User: What surface does this nanobody cover on its target, a glutaredoxin family protein from a Candidatus Saccharibacteria bacterium?

Target: MTTLYSSPDCAYCHMVREYLKKKKVHFKEYDISDNPKAFNWVKENAPVIATPVVDIDGKIIVGFDRQKIDAALAR

Starting nanobody: QVQLVETGGGLVQTGGSLRLSCKASGRLPNVVVLGWFRQAPGKERDFVAKIVVSNGALTYADSVKGRFTISRDNASNMVYLLMNNLKPEDTAVYYCAAFKLLGATPFHSEFTYYWGQGTQVTVSS

Predicted complex (target, then binder):
Amino acid sequence: MTTLYSSPDCAYCHMVREYLKKKKVHFKEYDISDNPKAFNWVKENAPVIATPVVDIDGKIIVGFDRQKIDAALAR
Amino acid sequence: QVQLVETGGGLVQTGGSLRLSCKASGRLPNVVVLGWFRQAPGKERDFVAKIVVSNGALTYADSVKGRFTISRDNASNMVYLLMNNLKPEDTAVYYCAAFKLLGATPFHSEFTYYWGQGTQVTVSS
Repeated sequence: MTTLYSSPDCAYCHMVREYLKKKKVHFKEYDISDNPKAFNWVKENAPVIATPVVDIDGKIIVGFDRQKIDAALAR
Repeated sequence: QVQLVETGGGLVQTGGSLRLSCKASGRLPNVVVLGWFRQAPGKERDFVAKIVVSNGALTYADSVKGRFTISRDNASNMVYLLMNNLKPEDTAVYYCAAFKLLGATPFHSEFTYYWGQGTQVTVSS
């Protein structure tokens, strides 16, 4: 399961979204500005309260980090 | 840093209307979203409506679409929630919220919420 945590006015969120689409990855997306559960999940599970955060089968990636995203997808 | 004070809650009959107000003050630059959330007894806080500050984009929870209207007055730093056709399930403490950018680093941005103290809305059968 791949999940994208995003927010409004987030250019790197757009980049992650488009990158995952290019890789043909199915994912869920939650905007942490209108989803208290998603905000709290990021607060509890990521090193910082930030967007984008990508969760790929439990591997948590903060920011648009293509190398880490590719590594997590190859697992 | 950001203070939010809600007013306008009260008791209203099913089918009635109510308008909530929120005064925002303090360090308002980099507030990205202004919005309303609510918390019913025994439930988690839930989203109601938001405005994206940069472009005015509006989002509503499905349960309130067509009944509630969020609006903002930049000059007075007021945010409003007009609630029409109220139902008993709308009973909750309503919170004004500000979602603020704290800083950006390469490849991500960091945020926090500021919350008001809440105002009670009770919808009687």

Reply: It covers mostly loops: target S7 to C10, I32 to D34, V48 to P52 and G63 to D65, with nearby residues such as Y12, F39 and V62. The binder's CDR3 makes backbone hydrogen bonds to target I49, T51 and F64, while K50 in its CDR2 forms salt bridges with target D31 and D34. Numbering runs sequentially along each chain. Every structure and outcome here is an in silico prediction, with binding judged from a modelled interface rather than measured.

User: What do H108→Y and S109→L do in CDR3? H108 rests on target A50 and V62, and S109 pairs backbones with target T51.

Reply: This candidate outperforms the starting design in silico and becomes the parent sequence. Y108 extends the contact to target V48 and G63, while L109 keeps the backbone bond and reaches target C10. Both probably bury more nonpolar surface, though their shares cannot be separated.

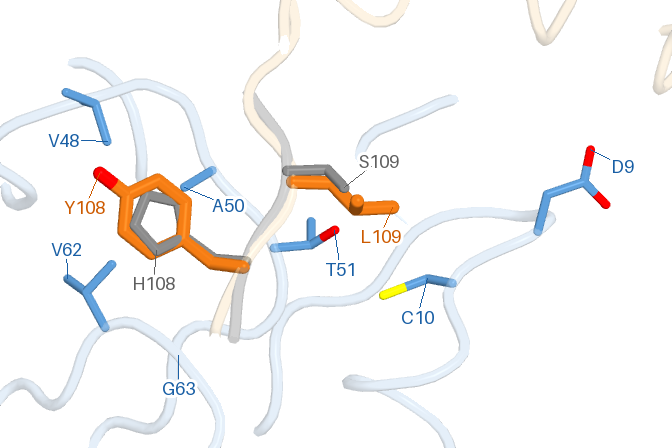
Binder edits H108→Y and S109→L near target C10, V48, A50 and V62, with old side chains gray, new ones orange and target residues blue. Dashes in these pictures mark polar contacts in a single prediction; the description keeps to bonds found in a majority of the models.

User: And Y108→H with L109→Q? Y108 spans target V48, A50, V62 and G63, and L109 touches target C10.

Reply: The pair underperforms in silico. H108 retreats to target A50 and V62, and Q109 keeps only the backbone bond to target T51. Smaller or more polar side chains seem to cover this patch less well.

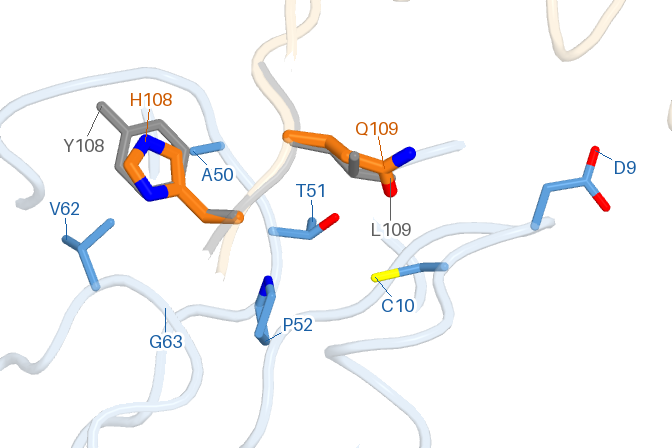
Binder edits Y108→H and L109→Q beside target C10, A50, T51 and V62.

User: What about S54→F and F107→Y? S54 in CDR2 hydrogen-bonds to target D9, and F107 in CDR3 pairs backbones with target F64.

Reply: The prediction is about level, so the parent sequence stays. F54 trades the hydrogen bond for packing against target D9. Y107 keeps its backbone bond, which needs no particular side chain, and touches target D65.

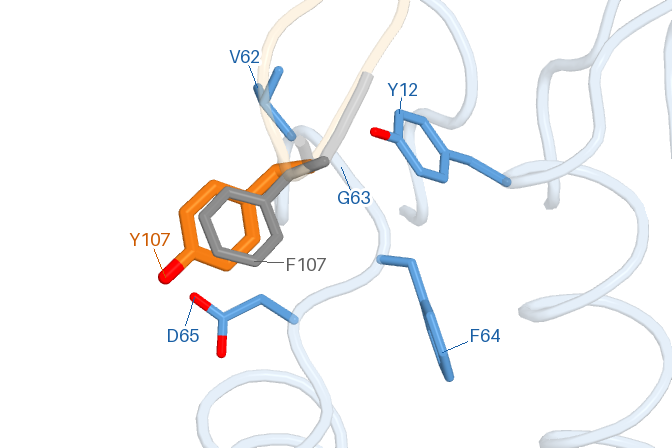
Binder edit F107→Y near target G63, F64 and D65.

User: How do V52→Y and F111→H fare? V52 in CDR2 touches target P8. F111 in CDR3 lies against target S7 and T51 and pairs backbones with target I49.

Reply: They underperform by a wide margin in silico. Y52 still touches target P8, but H111 retains only the backbone bond. A polar ring may suit the phenylalanine's site poorly, or tyrosine may be too bulky at 52.

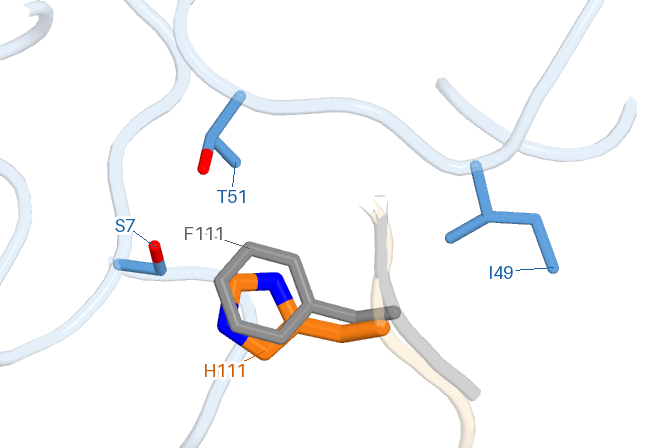
Binder edit F111→H among target S7, I49 and T51.

User: Suppose those same residues, with the same contacts, take V52→L and F111→M?

Reply: This candidate roughly matches the parent sequence in silico and is not kept. L52 touches target P8 and D9, and M111 keeps only the backbone bond. Since histidine loses the same packing, that loss alone hardly explains the previous drop. Staying nonpolar at 111, or modest in size at 52, may matter more.

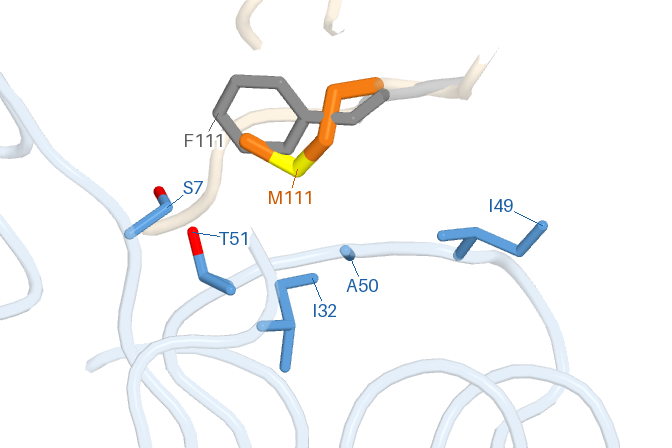
Binder edit F111→M near target S7, I49 and T51.

User: What happens with F99→T and E110→F in CDR3? F99 sits against target S7, I32 and S33, and E110 against target V48.

Reply: Predicted binding is essentially unchanged, and neither edit is carried forward. T99 has no lasting contact, while F110 stays on target V48. Either the ring at 99 is dispensable, or a nonpolar partner for that valine offsets its loss.

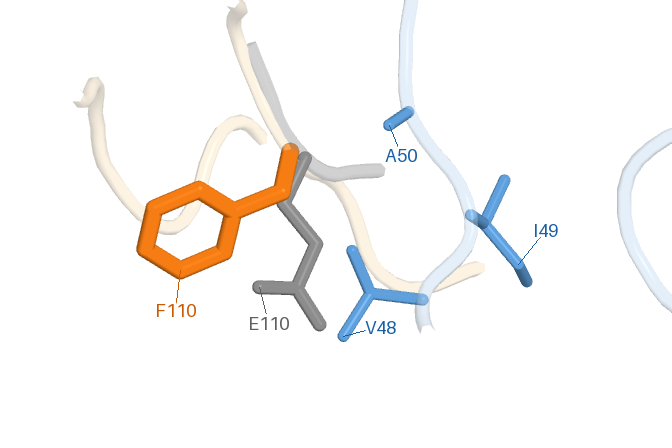
Binder edit E110→F beside target V48, I49 and A50.

User: And L109→I with Y113→L? L109 touches target C10. Y113 in CDR3 touches target S33 and F39 and hydrogen-bonds to the S33 backbone.

Reply: In silico, this one underperforms. I109 keeps leucine's contacts, while L113 holds only target F39. The lost S33 contacts could matter, or isoleucine's branching near the backbone may fit awkwardly where the binder pairs with target T51.

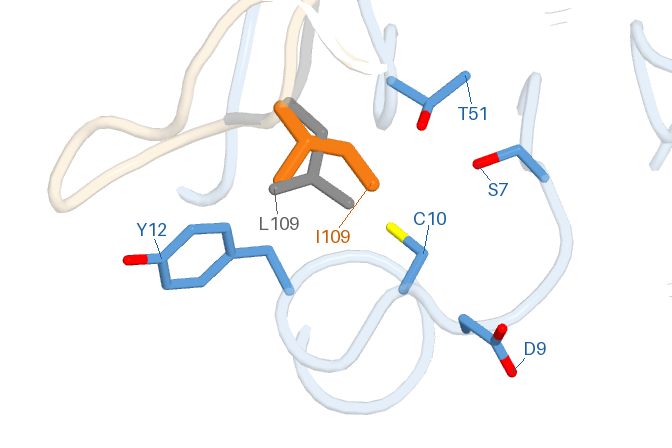
Binder edit L109→I near target C10, Y12 and T51.

User: What comes of V52→N and P106→A? V52 touches target P8, and the backbone of P106 in CDR3 hydrogen-bonds to target Y12.

Reply: They hold even in silico, leaving the parent sequence in place. N52 swaps the packing for a hydrogen bond to target D9, perhaps a fair exchange. A106 preserves the backbone bond, which evidently does not require proline.

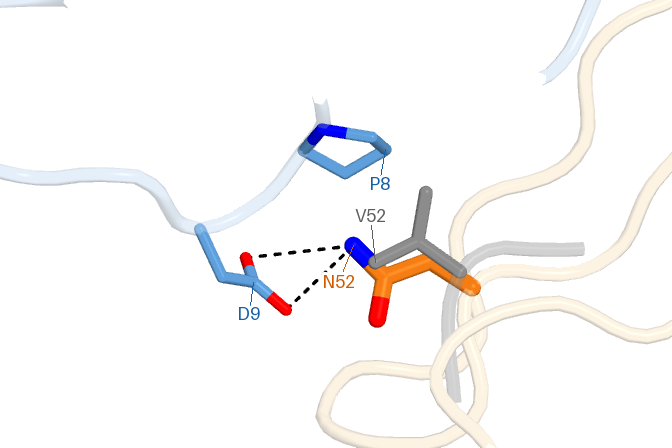
Binder edit V52→N beside target P8 and D9.

User: How about G103→R and P106→S? G103 in CDR3 has no regular contact with the target, and P106 has that backbone bond to target Y12.

Reply: The candidate outperforms the parent sequence in silico and replaces it. R103 makes no lasting contact either, and S106 keeps the same bond, so the contacts don't explain the gain. Replacing glycine and proline might alter the loop's preferred shape.

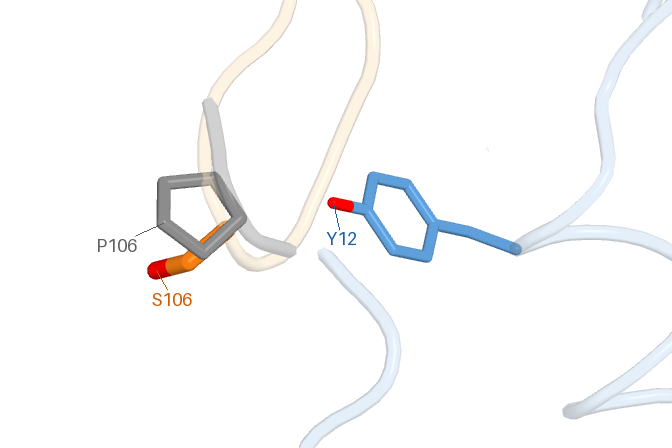
Binder edit P106→S next to target Y12.

User: What do F99→R and F111→L do? F99 lies on target S7, I32 and S33, and F111 on target S7 and T51.

Reply: Together they underperform in silico. R99 hydrogen-bonds to target S7 and the P8 backbone but leaves I32 and S33. L111 keeps only its backbone bond to target I49. Each ring has been replaced before without a net cost, so the trouble may be losing both, or burying a charge.

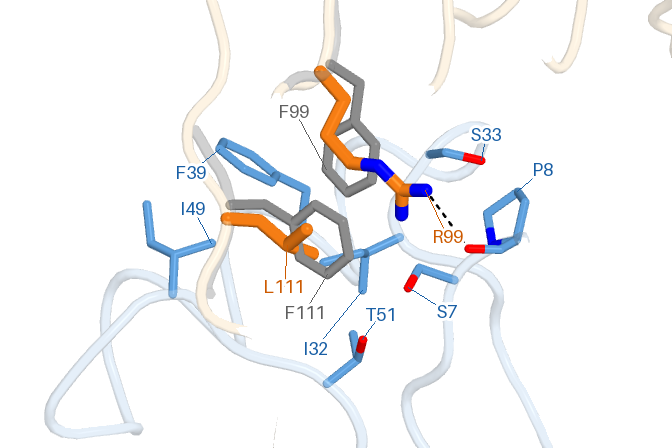
Binder edits F99→R and F111→L among target S7, P8, I32, S33 and T51.

User: And V32→M with Y108→V? V32 in CDR1 touches target D9, and Y108 covers target V48, A50, V62 and G63.

Reply: The result underperforms the parent sequence in silico. M32 still touches target D9, but V108 reaches only target G63, and binder T105 and L109 lose contact with target Y12. Valine is nonpolar but probably too short to span the patch.

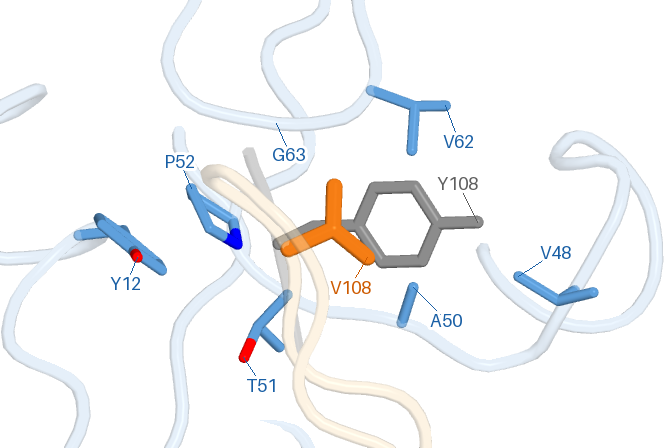
Binder edit Y108→V near target V48, A50, V62 and G63.

User: What about S54→G and Y108→Q? S54 hydrogen-bonds to target D9, and Y108 covers the patch around target A50 and V62.

Reply: This candidate also underperforms in silico. G54 has no stable contact, and Q108 merely grazes the patch. A flexible amide is likely a poor substitute for a broad ring, although the missing bond to target D9 may contribute.

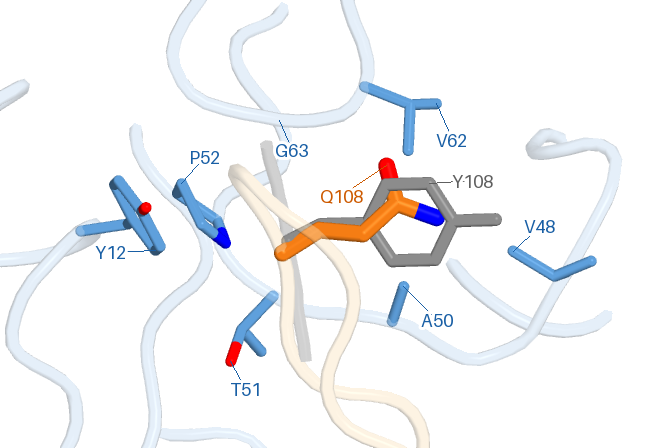
Binder edit Y108→Q near target V48, A50, V62 and G63.

User: How do Y108→H and L109→Q fare on the present parent sequence? Y108 covers the same patch, and L109 now touches target Y12 as well as C10.

Reply: Once again, they underperform in silico. H108 holds only target A50 and V62, and Q109 loses both side-chain contacts. Getting this result in both backgrounds supports a preference for nonpolar coverage here.

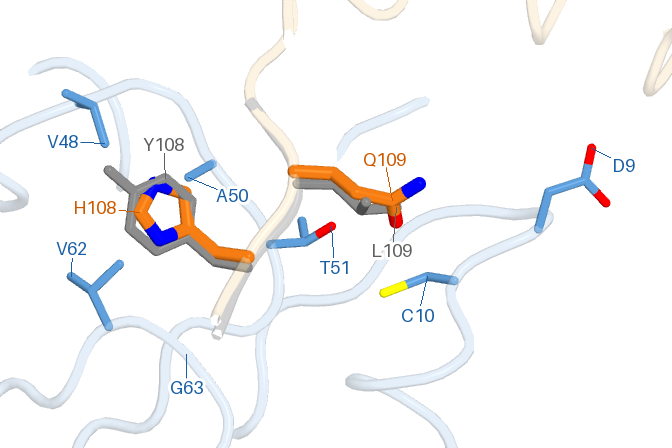
Binder edits Y108→H and L109→Q near target C10, V48, A50 and V62.

User: What of V33→L and L109→I? V33 in CDR1 sits against target P8 and S33, and L109 against target C10 and Y12.

Reply: They underperform sharply in silico. L33 keeps the same partners, and I109 keeps target C10 but loses Y12. So small a change in contacts hardly explains the drop. Leucine may crowd position 33, and isoleucine at 109 has now appeared in two candidates that fall behind.

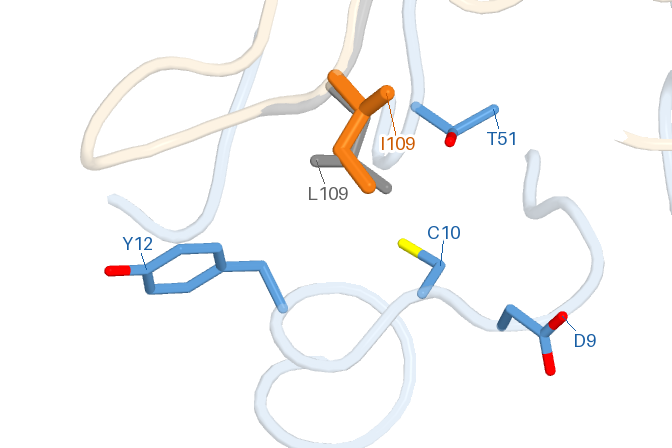
Binder edit L109→I beside target C10, Y12 and T51.

User: And Y108→E with F111→M? Y108 spans target V48, A50, V62 and G63, while F111 lies on target S7 and T51.

Reply: The parent sequence stays, as this pair underperforms in silico. E108 touches only target A50 and V62, and M111 retains just its backbone bond. Methionine was tolerated in an earlier pairing, so a charge on the nonpolar patch is the likelier cause.

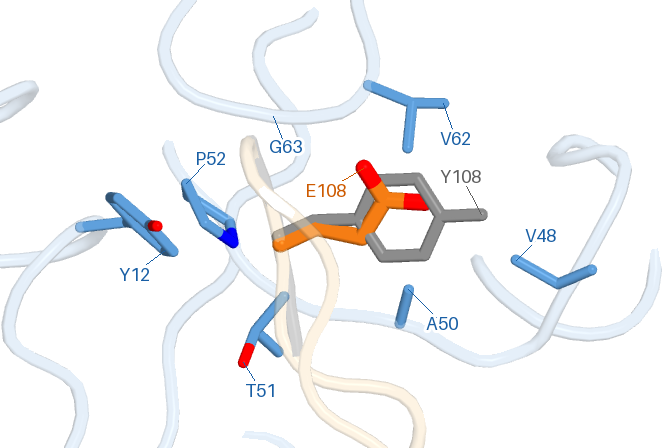
Binder edit Y108→E near target V48, A50, V62 and G63.

User: What do F99→M and L109→V give? F99 touches target S7, I32 and S33, and L109 touches target C10 and Y12.

Reply: They give a candidate that underperforms in silico. M99 holds only target S33, and V109 keeps only the backbone bond to target T51. Valine probably lacks leucine's reach, and it branches near the backbone as isoleucine does, though both edits shed packing.

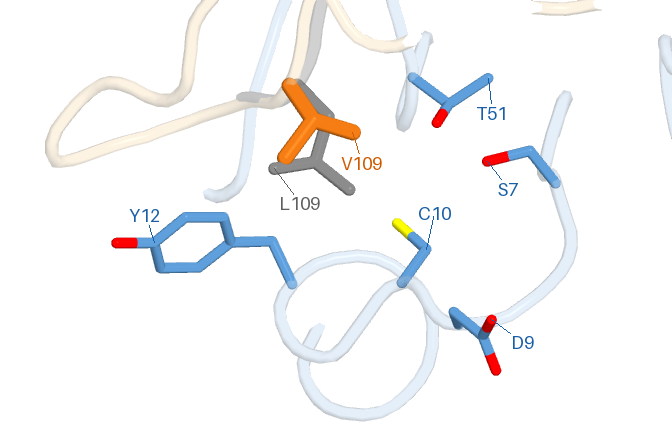
Binder edit L109→V near target C10, Y12 and T51.

User: How about F107→D and Y113→M? F107 pairs backbones with target F64. Y113 touches target F39 and hydrogen-bonds to the target S33 backbone.

Reply: This candidate outperforms in silico and becomes the parent sequence. D107 keeps the backbone bond and packs against target G63 and F64, despite the like charge of target D65 nearby. M113 gives up the hydrogen bond but stays on target F39, which binder F99 now touches too. Closer packing may be the reason, but neither edit can be credited alone. The gain also suggests that the lost S33 bond was not the main problem with L109→I and Y113→L.

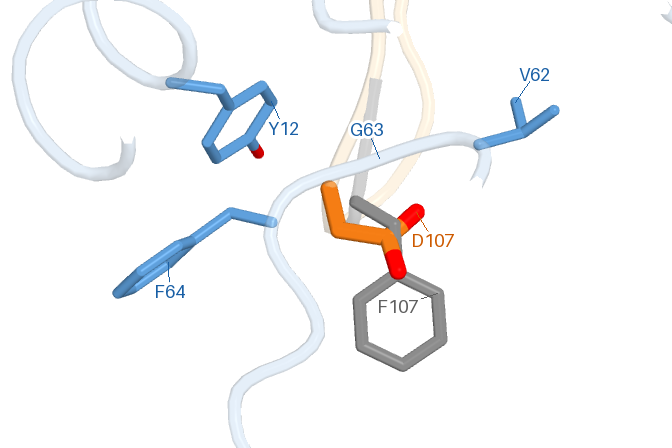
Binder edit F107→D near target V62, G63 and F64.

User: Which design is best overall, and what does this target want from a binder?

Reply: That latest candidate is best, combining G103→R, P106→S, F107→D, H108→Y, S109→L and Y113→M. It far outperforms the starting design in silico, with a confidently predicted interface.

Final nanobody: QVQLVETGGGLVQTGGSLRLSCKASGRLPNVVVLGWFRQAPGKERDFVAKIVVSNGALTYADSVKGRFTISRDNASNMVYLLMNNLKPEDTAVYYCAAFKLLRATSDYLEFTMYWGQGTQVTVSS

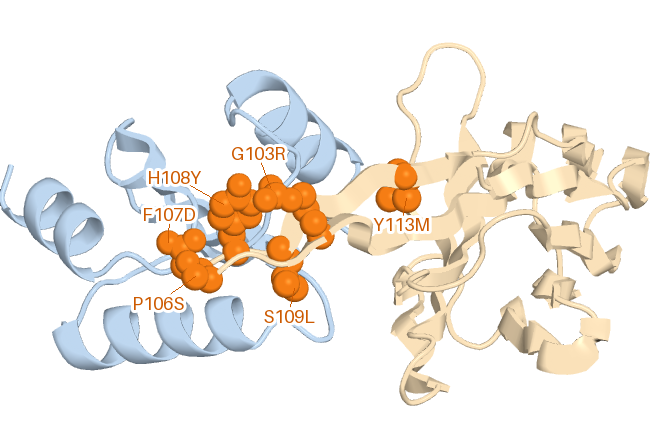
The whole final complex, with the target pale blue, the binder pale orange and side chains that differ from the start as orange spheres.

The predictions favor a CDR3 whose backbone bonds to target F64, T51 and I49 through binder positions 107, 109 and 111. On that scaffold they favor a broad aromatic side chain, tyrosine, at 108 over target V48, A50, V62 and G63, and leucine at 109 against target C10. Phenylalanine at 99 and 111 packs around target S7, though methionine at 111 is tolerated in one pairing. Methionine at 113 suits target F39, and binder K50 supplies the positive charge for target D31 and D34, although it was never varied. Positions 106 and 107 accept varied side chains, probably because they bond through the backbone.

The predictions disfavor short, polar or charged replacements at 108, and glutamine, isoleucine or valine at 109. The steepest predicted losses come with tyrosine at 52 plus histidine at 111, and leucine at 33 plus isoleucine at 109. Because every edit came in a pair, the preference at any single position remains an inference.